# Substitutions in a nanobody against an FCD domain protein

The target is an FCD domain protein from *Microbacterium*: MEHGLVEVHRNGATRVAPLDFDQIRDAIALFGDSWIGSVRHAMPQIREDDVAYLVELTDDMSAAGQARDVLAYGVALRAIAIGFARLEGNALRESVIELLGPQIRRFTQRSGGAFDWTASERSTREIREAIVRRDAVQTRAALVILFDDVLPGVVDRTAARGR

The starting nanobody, numbered sequentially along its chain, is: QVQLVEYGGGSVQAGGYLRLSCVASGSIAYIYLMGWYRQAPGKERELVASIRVAGRTKYADSVKGRFTISRDNAKNTVYLQMNSLKPEDTAVYYCAADEFYPGDPDYWGQGTQVTVSS

This is the structural model for those sequences.
Amino acid sequence: MEHGLVEVHRNGATRVAPLDFDQIRDAIALFGDSWIGSVRHAMPQIREDDVAYLVELTDDMSAAGQARDVLAYGVALRAIAIGFARLEGNALRESVIELLGPQIRRFTQRSGGAFDWTASERSTREIREAIVRRDAVQTRAALVILFDDVLPGVVDRTAARGR
Amino acid sequence: QVQLVEYGGGSVQAGGYLRLSCVASGSIAYIYLMGWYRQAPGKERELVASIRVAGRTKYADSVKGRFTISRDNAKNTVYLQMNSLKPEDTAVYYCAADEFYPGDPDYWGQGTQVTVSS
Repeated sequence: MEHGLVEVHRNGATRVAPLDFDQIRDAIALFGDSWIGSVRHAMPQIREDDVAYLVELTDDMSAAGQARDVLAYGVALRAIAIGFARLEGNALRESVIELLGPQIRRFTQRSGGAFDWTASERSTREIREAIVRRDAVQTRAALVILFDDVLPGVVDRTAARGR
Repeated sequence: QVQLVEYGGGSVQAGGYLRLSCVASGSIAYIYLMGWYRQAPGKERELVASIRVAGRTKYADSVKGRFTISRDNAKNTVYLQMNSLKPEDTAVYYCAADEFYPGDPDYWGQGTQVTVSS
């Protein structure tokens, strides 16, 4: 799949592709669905060391939110999703999550002012607590809020600012 | 692919200071951990300092209180401020980056010489 970051025009000039907010919404949805899907399969295999590791990643995500650092937030978010895919043992899911990276990176680079950090930090705390309890249902519920409400809201506000 | 380029090495007298920087380029949105390693002649490469994307740091005991690692995620750059340098800090310093923590670094710079004379 092409990453969509570079266009070549008829006159030979190369330009960075404009943001396609529908494509970004689709990438966010697929990223969330992939992660949410992995939770059910990963949680039965989770060990205490895995919990400790994932909790450290959510602490990094929280620190990024406190610093309002959208780039660090995105890196930590991806790392947690990959952590679940690796616990699941599903290399194809890991590859799907990695494939979505360029679209998520474009989004995070352009959307910092549109973030709802209160909602984002609440989602991070809920995910962290669910991981500590090894609670697959609560983990999926927190991810649904993040990927169906919080992050789409950021996309919508980012798109509105470009009009 | 990520490419790492170090800057700021050189020669300095004991008690002096240097500031190293390392700029990452390429597919850089996923660098979770950046750090500095060093290798003195005849020695194994050792971790000097590392910093996770959200700012958490780790230091070798031999440099605590003298060295400070920092990171600018927007510039994909990691810095090492080296104060109160000692002759035993003489080494080639390597920038390293890892997309996934923990683990061995995925990417290495070419290294920059730091020489501290008595």

Every structure and every outcome below is a structure prediction model's opinion of the interface, not a laboratory measurement.

## p.Tyr32Arg + p.Pro102Phe

The first trial takes the starting design as the current lead and changes two loops of the binder. Tyr32, in CDR1, lies against the target's Leu57, Asp60, Val75 and Ala79 and hydrogen-bonds to Asp60. Pro102, in CDR3, rests on the target's Tyr53. Predicted affinity is much lower with Arg32 and Phe102, and the lead stands. The model does not place either new side chain reliably. Arg32 gives up an aromatic ring that faced a largely nonpolar patch, which may contribute, but the pair cannot be separated.

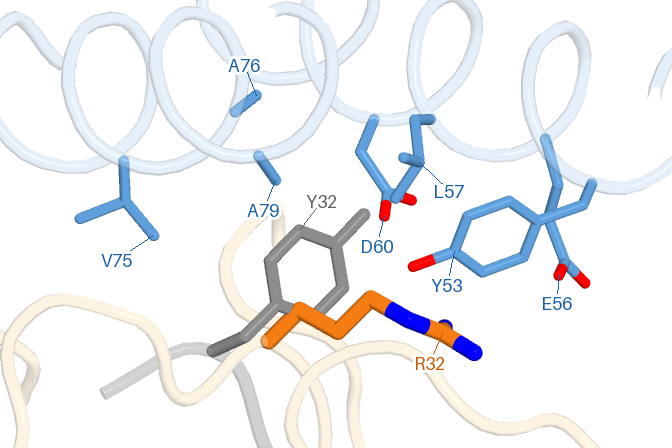
Close-up of p.Tyr32Arg near the target's Leu57, Asp60, Val75 and Ala79, with the old side chain in gray, the new one in orange and the target's residues in blue. Here and below, any dashes link polar atoms that lie close in one sampled model; the description keeps to bonds found in a majority of the models.

## p.Tyr30Gly

This trial changes only Tyr30 of CDR1, which packs against the target's Arg78 in the current lead. Glycine leaves no side chain there. The substitution is predicted to weaken binding, and the lead is kept. No dependable placement emerges for Gly30, so the contacts say little; losing the tyrosine's contact with Arg78 is a plausible cost.

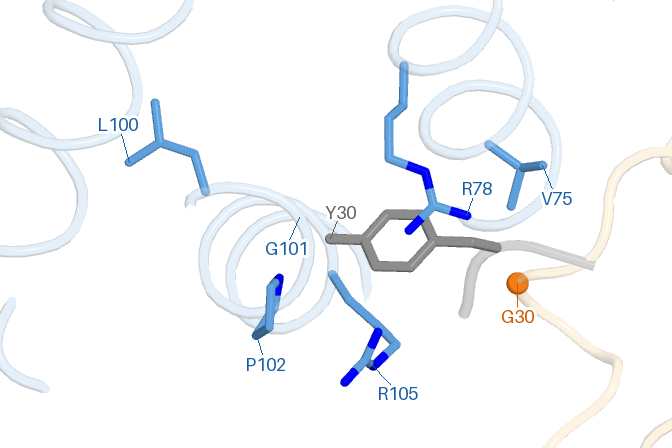
Close-up of p.Tyr30Gly, with the target's Val75, Arg78, Gly101 and Arg105 among the residues drawn.

## p.Tyr32Gln + p.Phe100Lys

Here Tyr32, with its Asp60 hydrogen bond and mostly nonpolar surroundings, becomes glutamine. Phe100 of CDR3, which packs on the target's Tyr53, Ile82 and Arg86, becomes lysine. Computed binding goes down sharply, and the current lead does not change. Neither new residue is positioned with confidence. Both substitutions replace an aromatic side chain with a polar or charged one, a likely handicap beside Leu57 and Ile82, though their shares of the loss are unknown.

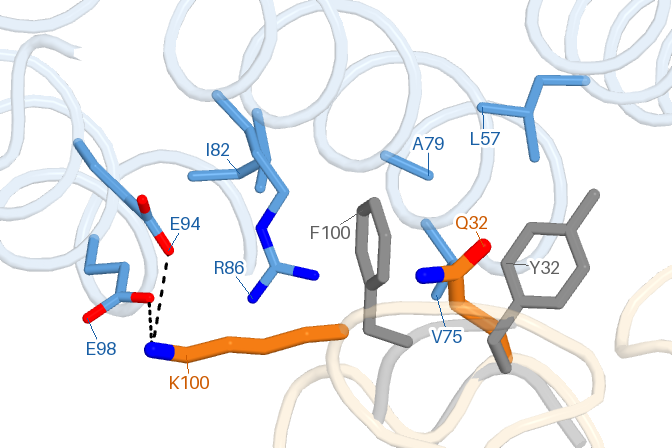
Close-up of p.Tyr32Gln and p.Phe100Lys, with the target's Leu57, Val75, Ile82 and Arg86 among the residues drawn.

## p.Ala29Val

Ala29, in CDR1, touches the target's Arg105. This trial makes it valine and leaves the rest of the binder alone. The result is a large predicted gain, so the design with Val29 becomes the current lead. Val29 now packs on the target's Gly101 and Pro102, and its backbone hydrogen-bonds to Arg105. Elsewhere, the binder's Tyr101 loses its packing on the target's Tyr53. The larger nonpolar side chain probably covers this part of the target better than alanine does.

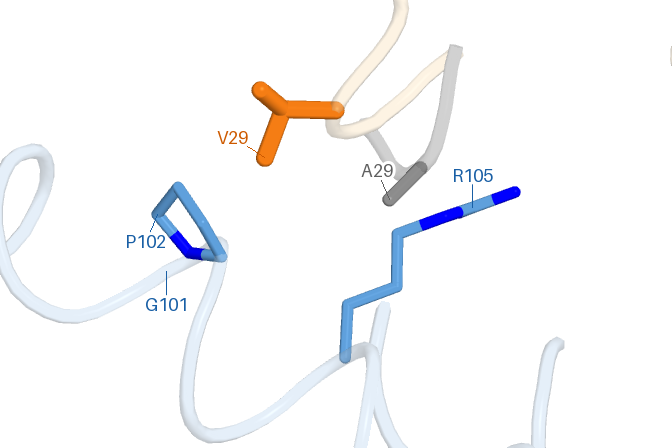
Close-up of p.Ala29Val beside the target's Gly101, Pro102 and Arg105.

## p.Tyr32Glu + p.Arg52Leu

Two neighbors of the target's Asp60 change together. Tyr32 hydrogen-bonds to it, and Arg52, in CDR2, forms salt bridges with both Asp60 and Glu56. With Glu32 and Leu52, predicted affinity is far lower, and the lead with Val29 is retained. The model commits to no position for either residue. Charge offers a reasonable inference: one substitution adds a negative group near target acids, while the other removes a positive one. The trial does not show which matters more.

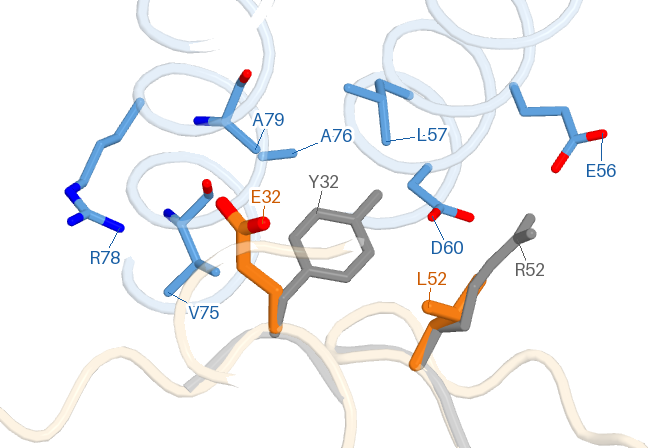
Close-up of p.Tyr32Glu and p.Arg52Leu laid onto the earlier design's pose, with the target's Glu56, Leu57, Asp60 and Val75 among the residues drawn.

## p.Val29Asp + p.Tyr30Leu

In the current lead, Val29 packs on the target's Gly101 and Pro102, with a backbone hydrogen bond to Arg105. Tyr30 packs on Val75, Arg78 and Gly101, and its side chain hydrogen-bonds to the backbone of Gly101. The trial changes them to aspartate and leucine. The pair is predicted to weaken binding and is not carried forward.

The modelled binder shifts on the target. Asp29 forms a salt bridge with Arg78 and packs on Arg105, while Leu30 reaches Leu71. The binder's Arg52 packs on Asp60, and its Arg56 gains a salt bridge with Asp60 and a hydrogen bond to the backbone of Glu56. In exchange, the binder's Glu99 loses its salt bridge with Arg78, Asn73 its hydrogen bond to Asp69, and Phe100 its packing on Arg86. One acid seems to replace another at Arg78, which may leave little net benefit.

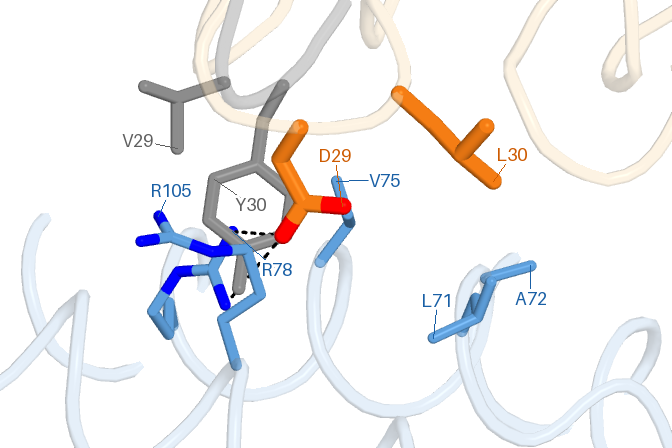
Close-up of p.Val29Asp and p.Tyr30Leu, with the old binder laid onto the new pose and the target's Leu71, Arg78 and Arg105 among the residues drawn.

## p.Tyr32Trp + p.Phe100Asp

Tyr32 still contacts Leu57, Asp60, Val75 and Ala79 of the target, and Phe100 now packs on Ile82 and Arg86. The substitutions are tryptophan at 32 and aspartate at 100. There is a large predicted loss, leaving the current lead in place. The new contacts cannot be read with confidence. A charged side chain is a poor match for Ile82, which may hurt; whether the bulkier Trp32 is also harmful cannot be told from this pair.

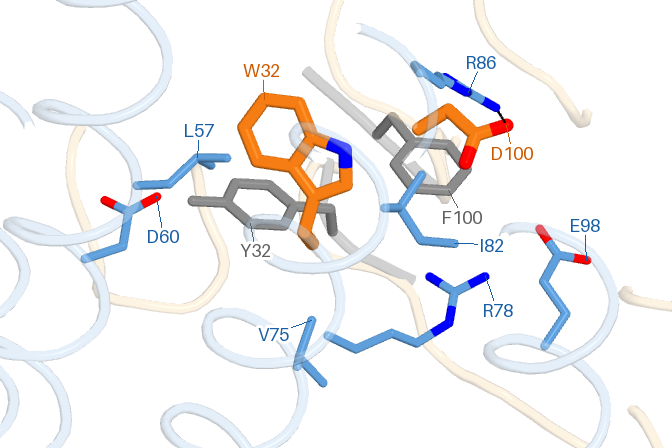
Close-up of p.Tyr32Trp and p.Phe100Asp, with the target's Leu57, Asp60, Ile82 and Arg86 among the residues drawn.

## p.Phe100Ile

This trial tests position 100 alone, exchanging the phenylalanine that packs on the target's Ile82 and Arg86 for isoleucine. Computed binding goes down, and Phe100 stays in the lead. Yet Ile100 keeps both contacts and adds Ala79, and the binder's Val29 also gains packing on Arg105. The modelled contacts therefore do not explain the loss.

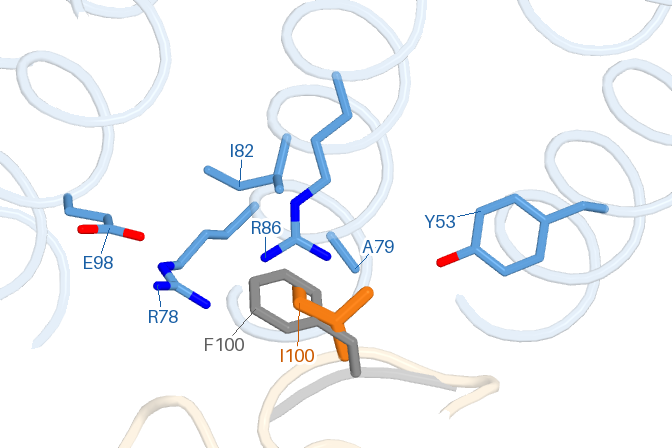
Close-up of p.Phe100Ile, with the target's Ala79, Ile82 and Arg86 among the residues drawn.

## p.Tyr30Gly + p.Phe100Ile

Tyr30, which touches Val75, Arg78 and Gly101 of the target, becomes glycine, while Phe100, on Ile82 and Arg86, becomes isoleucine. Together they are predicted to strengthen binding, and this pair enters the current lead. Gly30 is only loosely near Val75, Arg78 and Arg105. Ile100 packs on Ala79 and Ile82, and the binder's Val29 gains packing on Arg78.

Ile100 alone was unfavorable in the same background, so the gain depends on Gly30 or on the combination. Less bulk at position 30 may let Val29 approach Arg78.

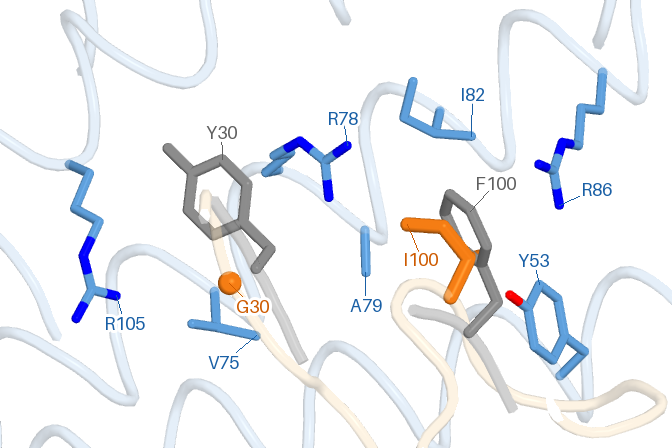
Close-up of p.Tyr30Gly and p.Phe100Ile, with the target's Val75, Arg78, Ala79 and Ile82 among the residues drawn.

## p.Ala54Val + p.Tyr101Met

Ala54, in CDR2, packs on the target's Asp60. Tyr101, in CDR3, packs on Tyr53 and hydrogen-bonds to it through its backbone. They become valine and methionine. Predicted affinity is lower, so neither is adopted.

Val54 packs on Asp60, Ala63 and Ala64, and Met101 on Tyr53, Ala79 and Ile82. The binder's Arg56 gains a salt bridge with Asp60, and Pro102 a backbone hydrogen bond to Tyr53. However, Val29 trades its contacts with Arg78, Gly101 and Pro102 for one with Leu71, a possible reason for the loss.

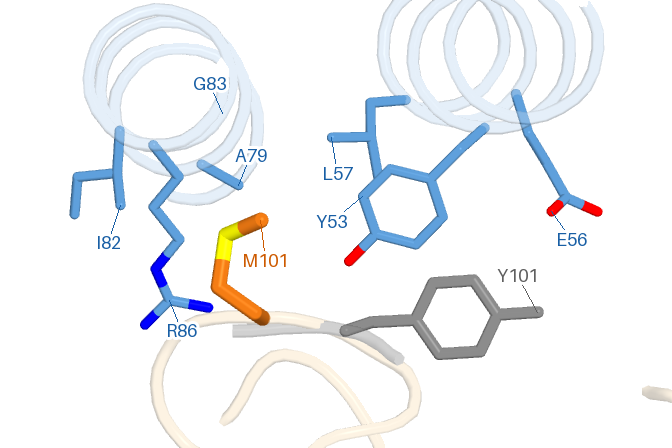
Close-up of p.Tyr101Met, with the target's Tyr53, Ala79 and Ile82 among the residues drawn.

## p.Tyr32Asn

Tyr32 is changed on its own, to asparagine. In the current lead it packs on Leu57, Asp60, Val75, Ala76 and Ala79 of the target and hydrogen-bonds to Asp60. The substitution brings a large predicted loss, and tyrosine is kept. Asn32 touches only Val75. The binder's Arg52 and Arg56 gain contacts with Asp60, and Arg56 also hydrogen-bonds to the backbone of Glu56, while Asn73 loses its hydrogen bond to Asp69. A small polar side chain probably cannot replace the tyrosine's broad packing.

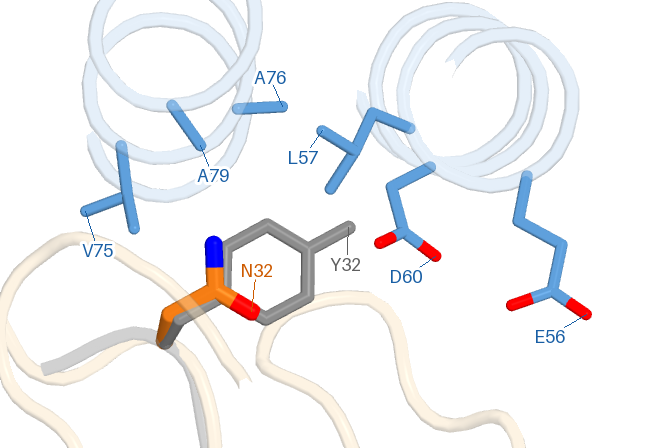
Close-up of p.Tyr32Asn, with the target's Leu57, Asp60, Val75 and Ala79 among the residues drawn.

## p.Val29Ser + p.Arg52Asn

Val29 packs on the target's Arg78, Gly101 and Pro102, and Arg52 holds salt bridges to Glu56 and Asp60. Serine and asparagine take their places. Computed binding falls heavily, and the current lead survives. The model gives no trustworthy position for the new residues. Uncharged Asn52 cannot form those salt bridges, and Ser29 is smaller and more polar than valine; either could contribute.

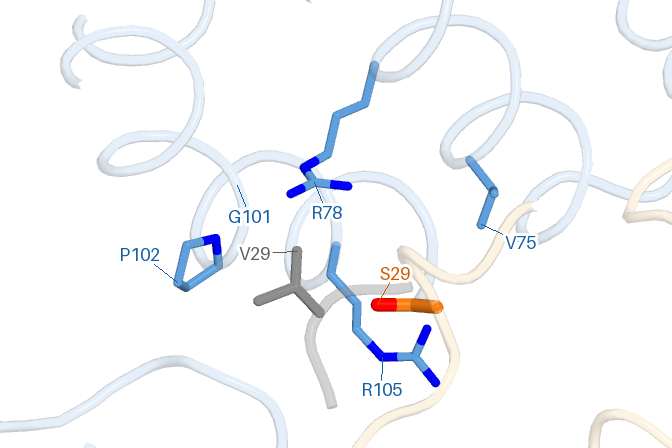
Close-up of p.Val29Ser laid onto the earlier design's pose, with the target's Arg78, Gly101, Pro102 and Arg105 among the residues drawn.

## p.Val29Ser + p.Ala54Val

Serine at 29 returns, now paired with valine at 54, where alanine touches Asp60 of the target. The pair is predicted to weaken binding and is set aside. Ser29 retains only Arg78, losing Gly101, Pro102 and the backbone hydrogen bond to Arg105. Val54 packs on Asp60 and Ala64. The binder's Arg56 gains a salt bridge with Asp60, but Asn73 loses its hydrogen bond to Asp69. The reduced nonpolar contact at 29 may outweigh the gains.

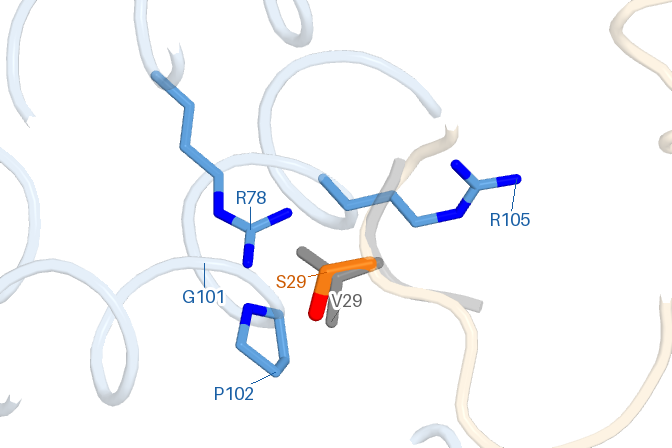
Close-up of p.Val29Ser beside the target's Arg78, Gly101, Pro102 and Arg105.

## p.Tyr101Met

Methionine is tried at 101 by itself, replacing the tyrosine that packs on the target's Tyr53 and hydrogen-bonds to it through its backbone. Predicted affinity is essentially unchanged, so the current lead keeps Tyr101. Met101 packs on Tyr53, Ala79, Ile82, Gly83 and Arg86. The binder's Gly30 and Pro102 gain backbone hydrogen bonds to Arg78 and Tyr53, and Ile100 swaps Ala79 for Glu98. Added nonpolar packing may roughly offset the loss of the tyrosine's own contacts.

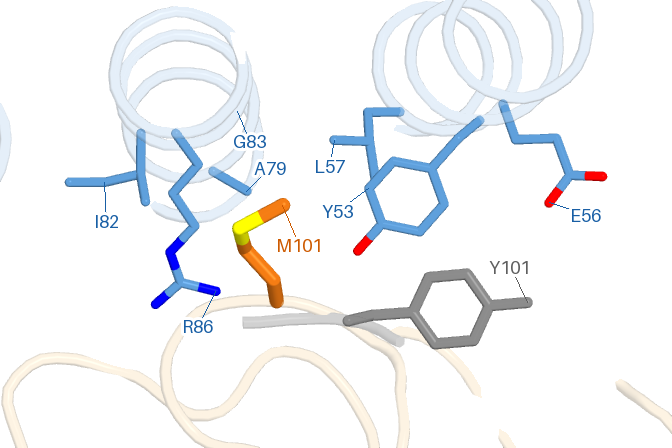
Close-up of p.Tyr101Met, with the target's Tyr53, Ala79, Ile82 and Arg86 among the residues drawn.

## p.Ile31Arg + p.Tyr32Phe

Ile31, in CDR1, only grazes the target's Val75, while its neighbor Tyr32 is deeply involved. The substitutions are arginine and phenylalanine, the latter keeping the ring but not the hydroxyl. Predicted affinity is much lower, and the lead is unaltered. With neither residue placed reliably, the contacts do not explain the size of the drop or divide it between the two.

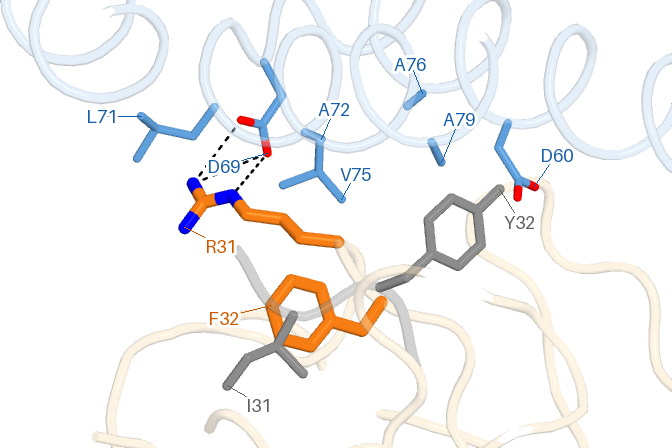
Close-up of p.Ile31Arg and p.Tyr32Phe, with the target's Asp60, Asp69, Val75 and Ala79 among the residues drawn.

## p.Tyr32Phe + p.Pro102Ser

Phenylalanine at 32 is now joined by serine at 102, where proline packs on the target's Tyr53. The pair brings a predicted loss, and the lead is maintained. Phe32 keeps all five packing contacts but not the hydrogen bond to Asp60. Ser102 is merely near Arg86. The binder's Arg52 gains a hydrogen bond to the backbone of Glu56, Ala54 reaches Ala63, and Tyr101 reaches Leu57. The missing hydroxyl at 32 is a likely contributor, with Ser102 a possible second.

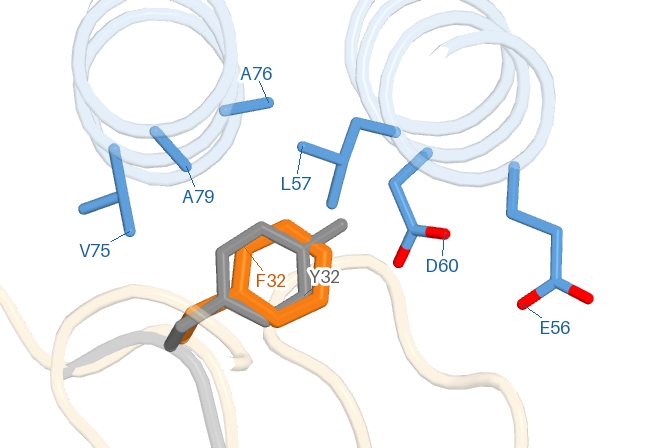
Close-up of p.Tyr32Phe, with the target's Leu57, Asp60, Val75 and Ala79 among the residues drawn.

## p.Val29Ile + p.Tyr32Phe

This trial combines Phe32 with isoleucine at 29, where valine contacts Arg78, Gly101 and Pro102 of the target. Computed binding goes down, and the current lead remains. Ile29 still packs on Gly101 and Pro102, with its backbone hydrogen bond now to Arg78 instead of Arg105. Phe32 again lacks the bond to Asp60. The binder's Tyr101 gains a hydrogen bond to Tyr53, but Arg52 loses its salt bridge with Glu56 and Ile100 its contact with Ala79. Fewer polar and charged interactions may explain the result, though the effect of Ile29 is not isolated.

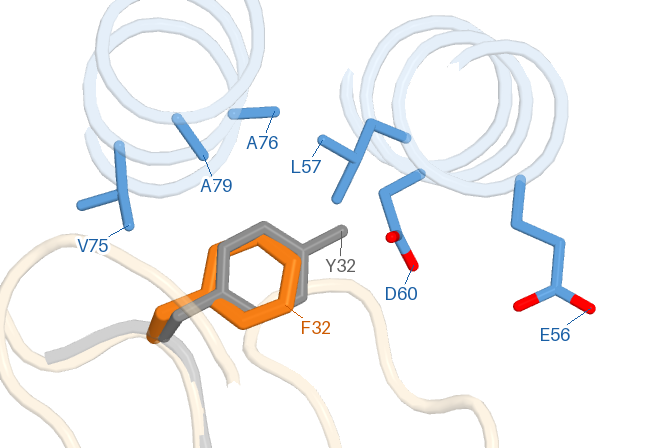
Close-up of p.Tyr32Phe, with the target's Glu56, Leu57, Asp60 and Val75 among the residues drawn.

## p.Ala54Val + p.Pro102Arg

Ala54 packs on the target's Asp60 and Pro102 on its Tyr53. Here they become valine and arginine. Predicted affinity is higher, and the pair joins the current lead. Val54 packs on Asp60 and Ala64. Arg102 forms salt bridges with Glu94 and Glu98 and packs on Arg86, despite the like charge there. The binder's Arg56 gains a salt bridge with Asp60 and Tyr101 reaches Leu57, while Asn73 loses its hydrogen bond to Asp69. Opposite charge at 102 is a plausible source of the gain, but Val54 may share in it.

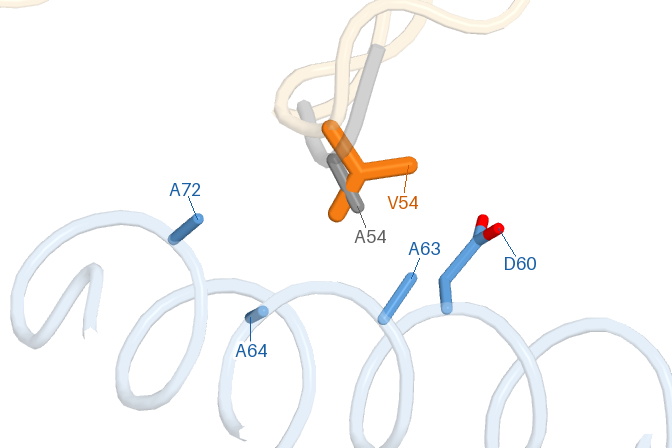
Close-up of p.Ala54Val beside the target's Asp60, Ala63, Ala64 and Ala72.

## The final design

The last lead is the overall best, with a large predicted gain over the starting design. It carries Val29, Gly30, Val54, Ile100 and Arg102: QVQLVEYGGGSVQAGGYLRLSCVASGSIVGIYLMGWYRQAPGKERELVASIRVVGRTKYADSVKGRFTISRDNAKNTVYLQMNSLKPEDTAVYYCAADEIYRGDPDYWGQGTQVTVSS

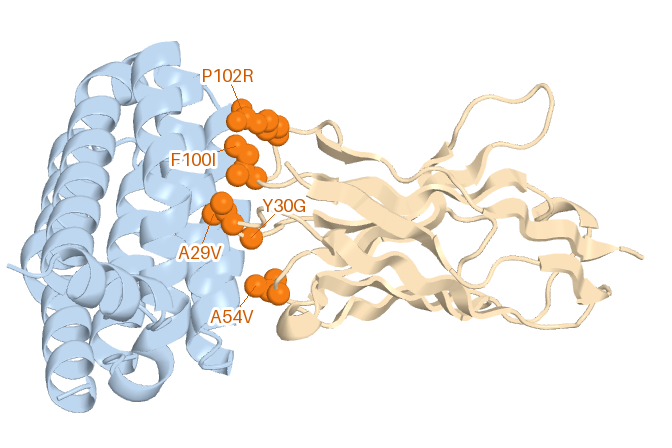
The whole final complex, with the target in pale blue, the binder in pale orange and the side chains that differ from the start as orange spheres.

## What this target wants from a binder

The predictions favor a tyrosine at binder position 32, set against the target's Leu57, Val75, Ala76 and Ala79 and hydrogen-bonded to Asp60. Every replacement tried there accompanies a loss, though only asparagine was tested alone. Phenylalanine preserves the packing but not the hydrogen bond, so both features probably matter.

Near the target's Glu56 and Asp60, positive charge looks valuable. Arg52 forms salt bridges with both, and Arg56 with Asp60. Replacing Arg52 with leucine or asparagine coincided with large predicted losses, always alongside another substitution. Arg102 may extend the same principle to Glu94 and Glu98, while phenylalanine and serine at 102 appeared only in weaker pairs.

Position 29 favors a medium-sized nonpolar side chain against Gly101 and Pro102. Valine clearly outranks alanine in the predictions; aspartate, serine and isoleucine fared worse, but only in pairs. Position 30 depends on its surroundings: glycine is unfavorable beside Ala29 and Phe100, yet belongs to a favorable combination with Val29 and Ile100.

At position 100, facing Ala79 and Ile82, a nonpolar residue looks sensible. Isoleucine is favored with Gly30 but not with Tyr30, and the charged replacements came only in much weaker pairs. Position 101 tolerates tyrosine or methionine about equally. Val54 remains ambiguous, having appeared in both weaker and stronger pairs.

The computed results advise against polar or charged replacements for Tyr32, and against giving up the positive charge at Arg52. They also suggest judging positions 29, 30 and 100 together, because a substitution that loses in one setting can belong to a gain in another.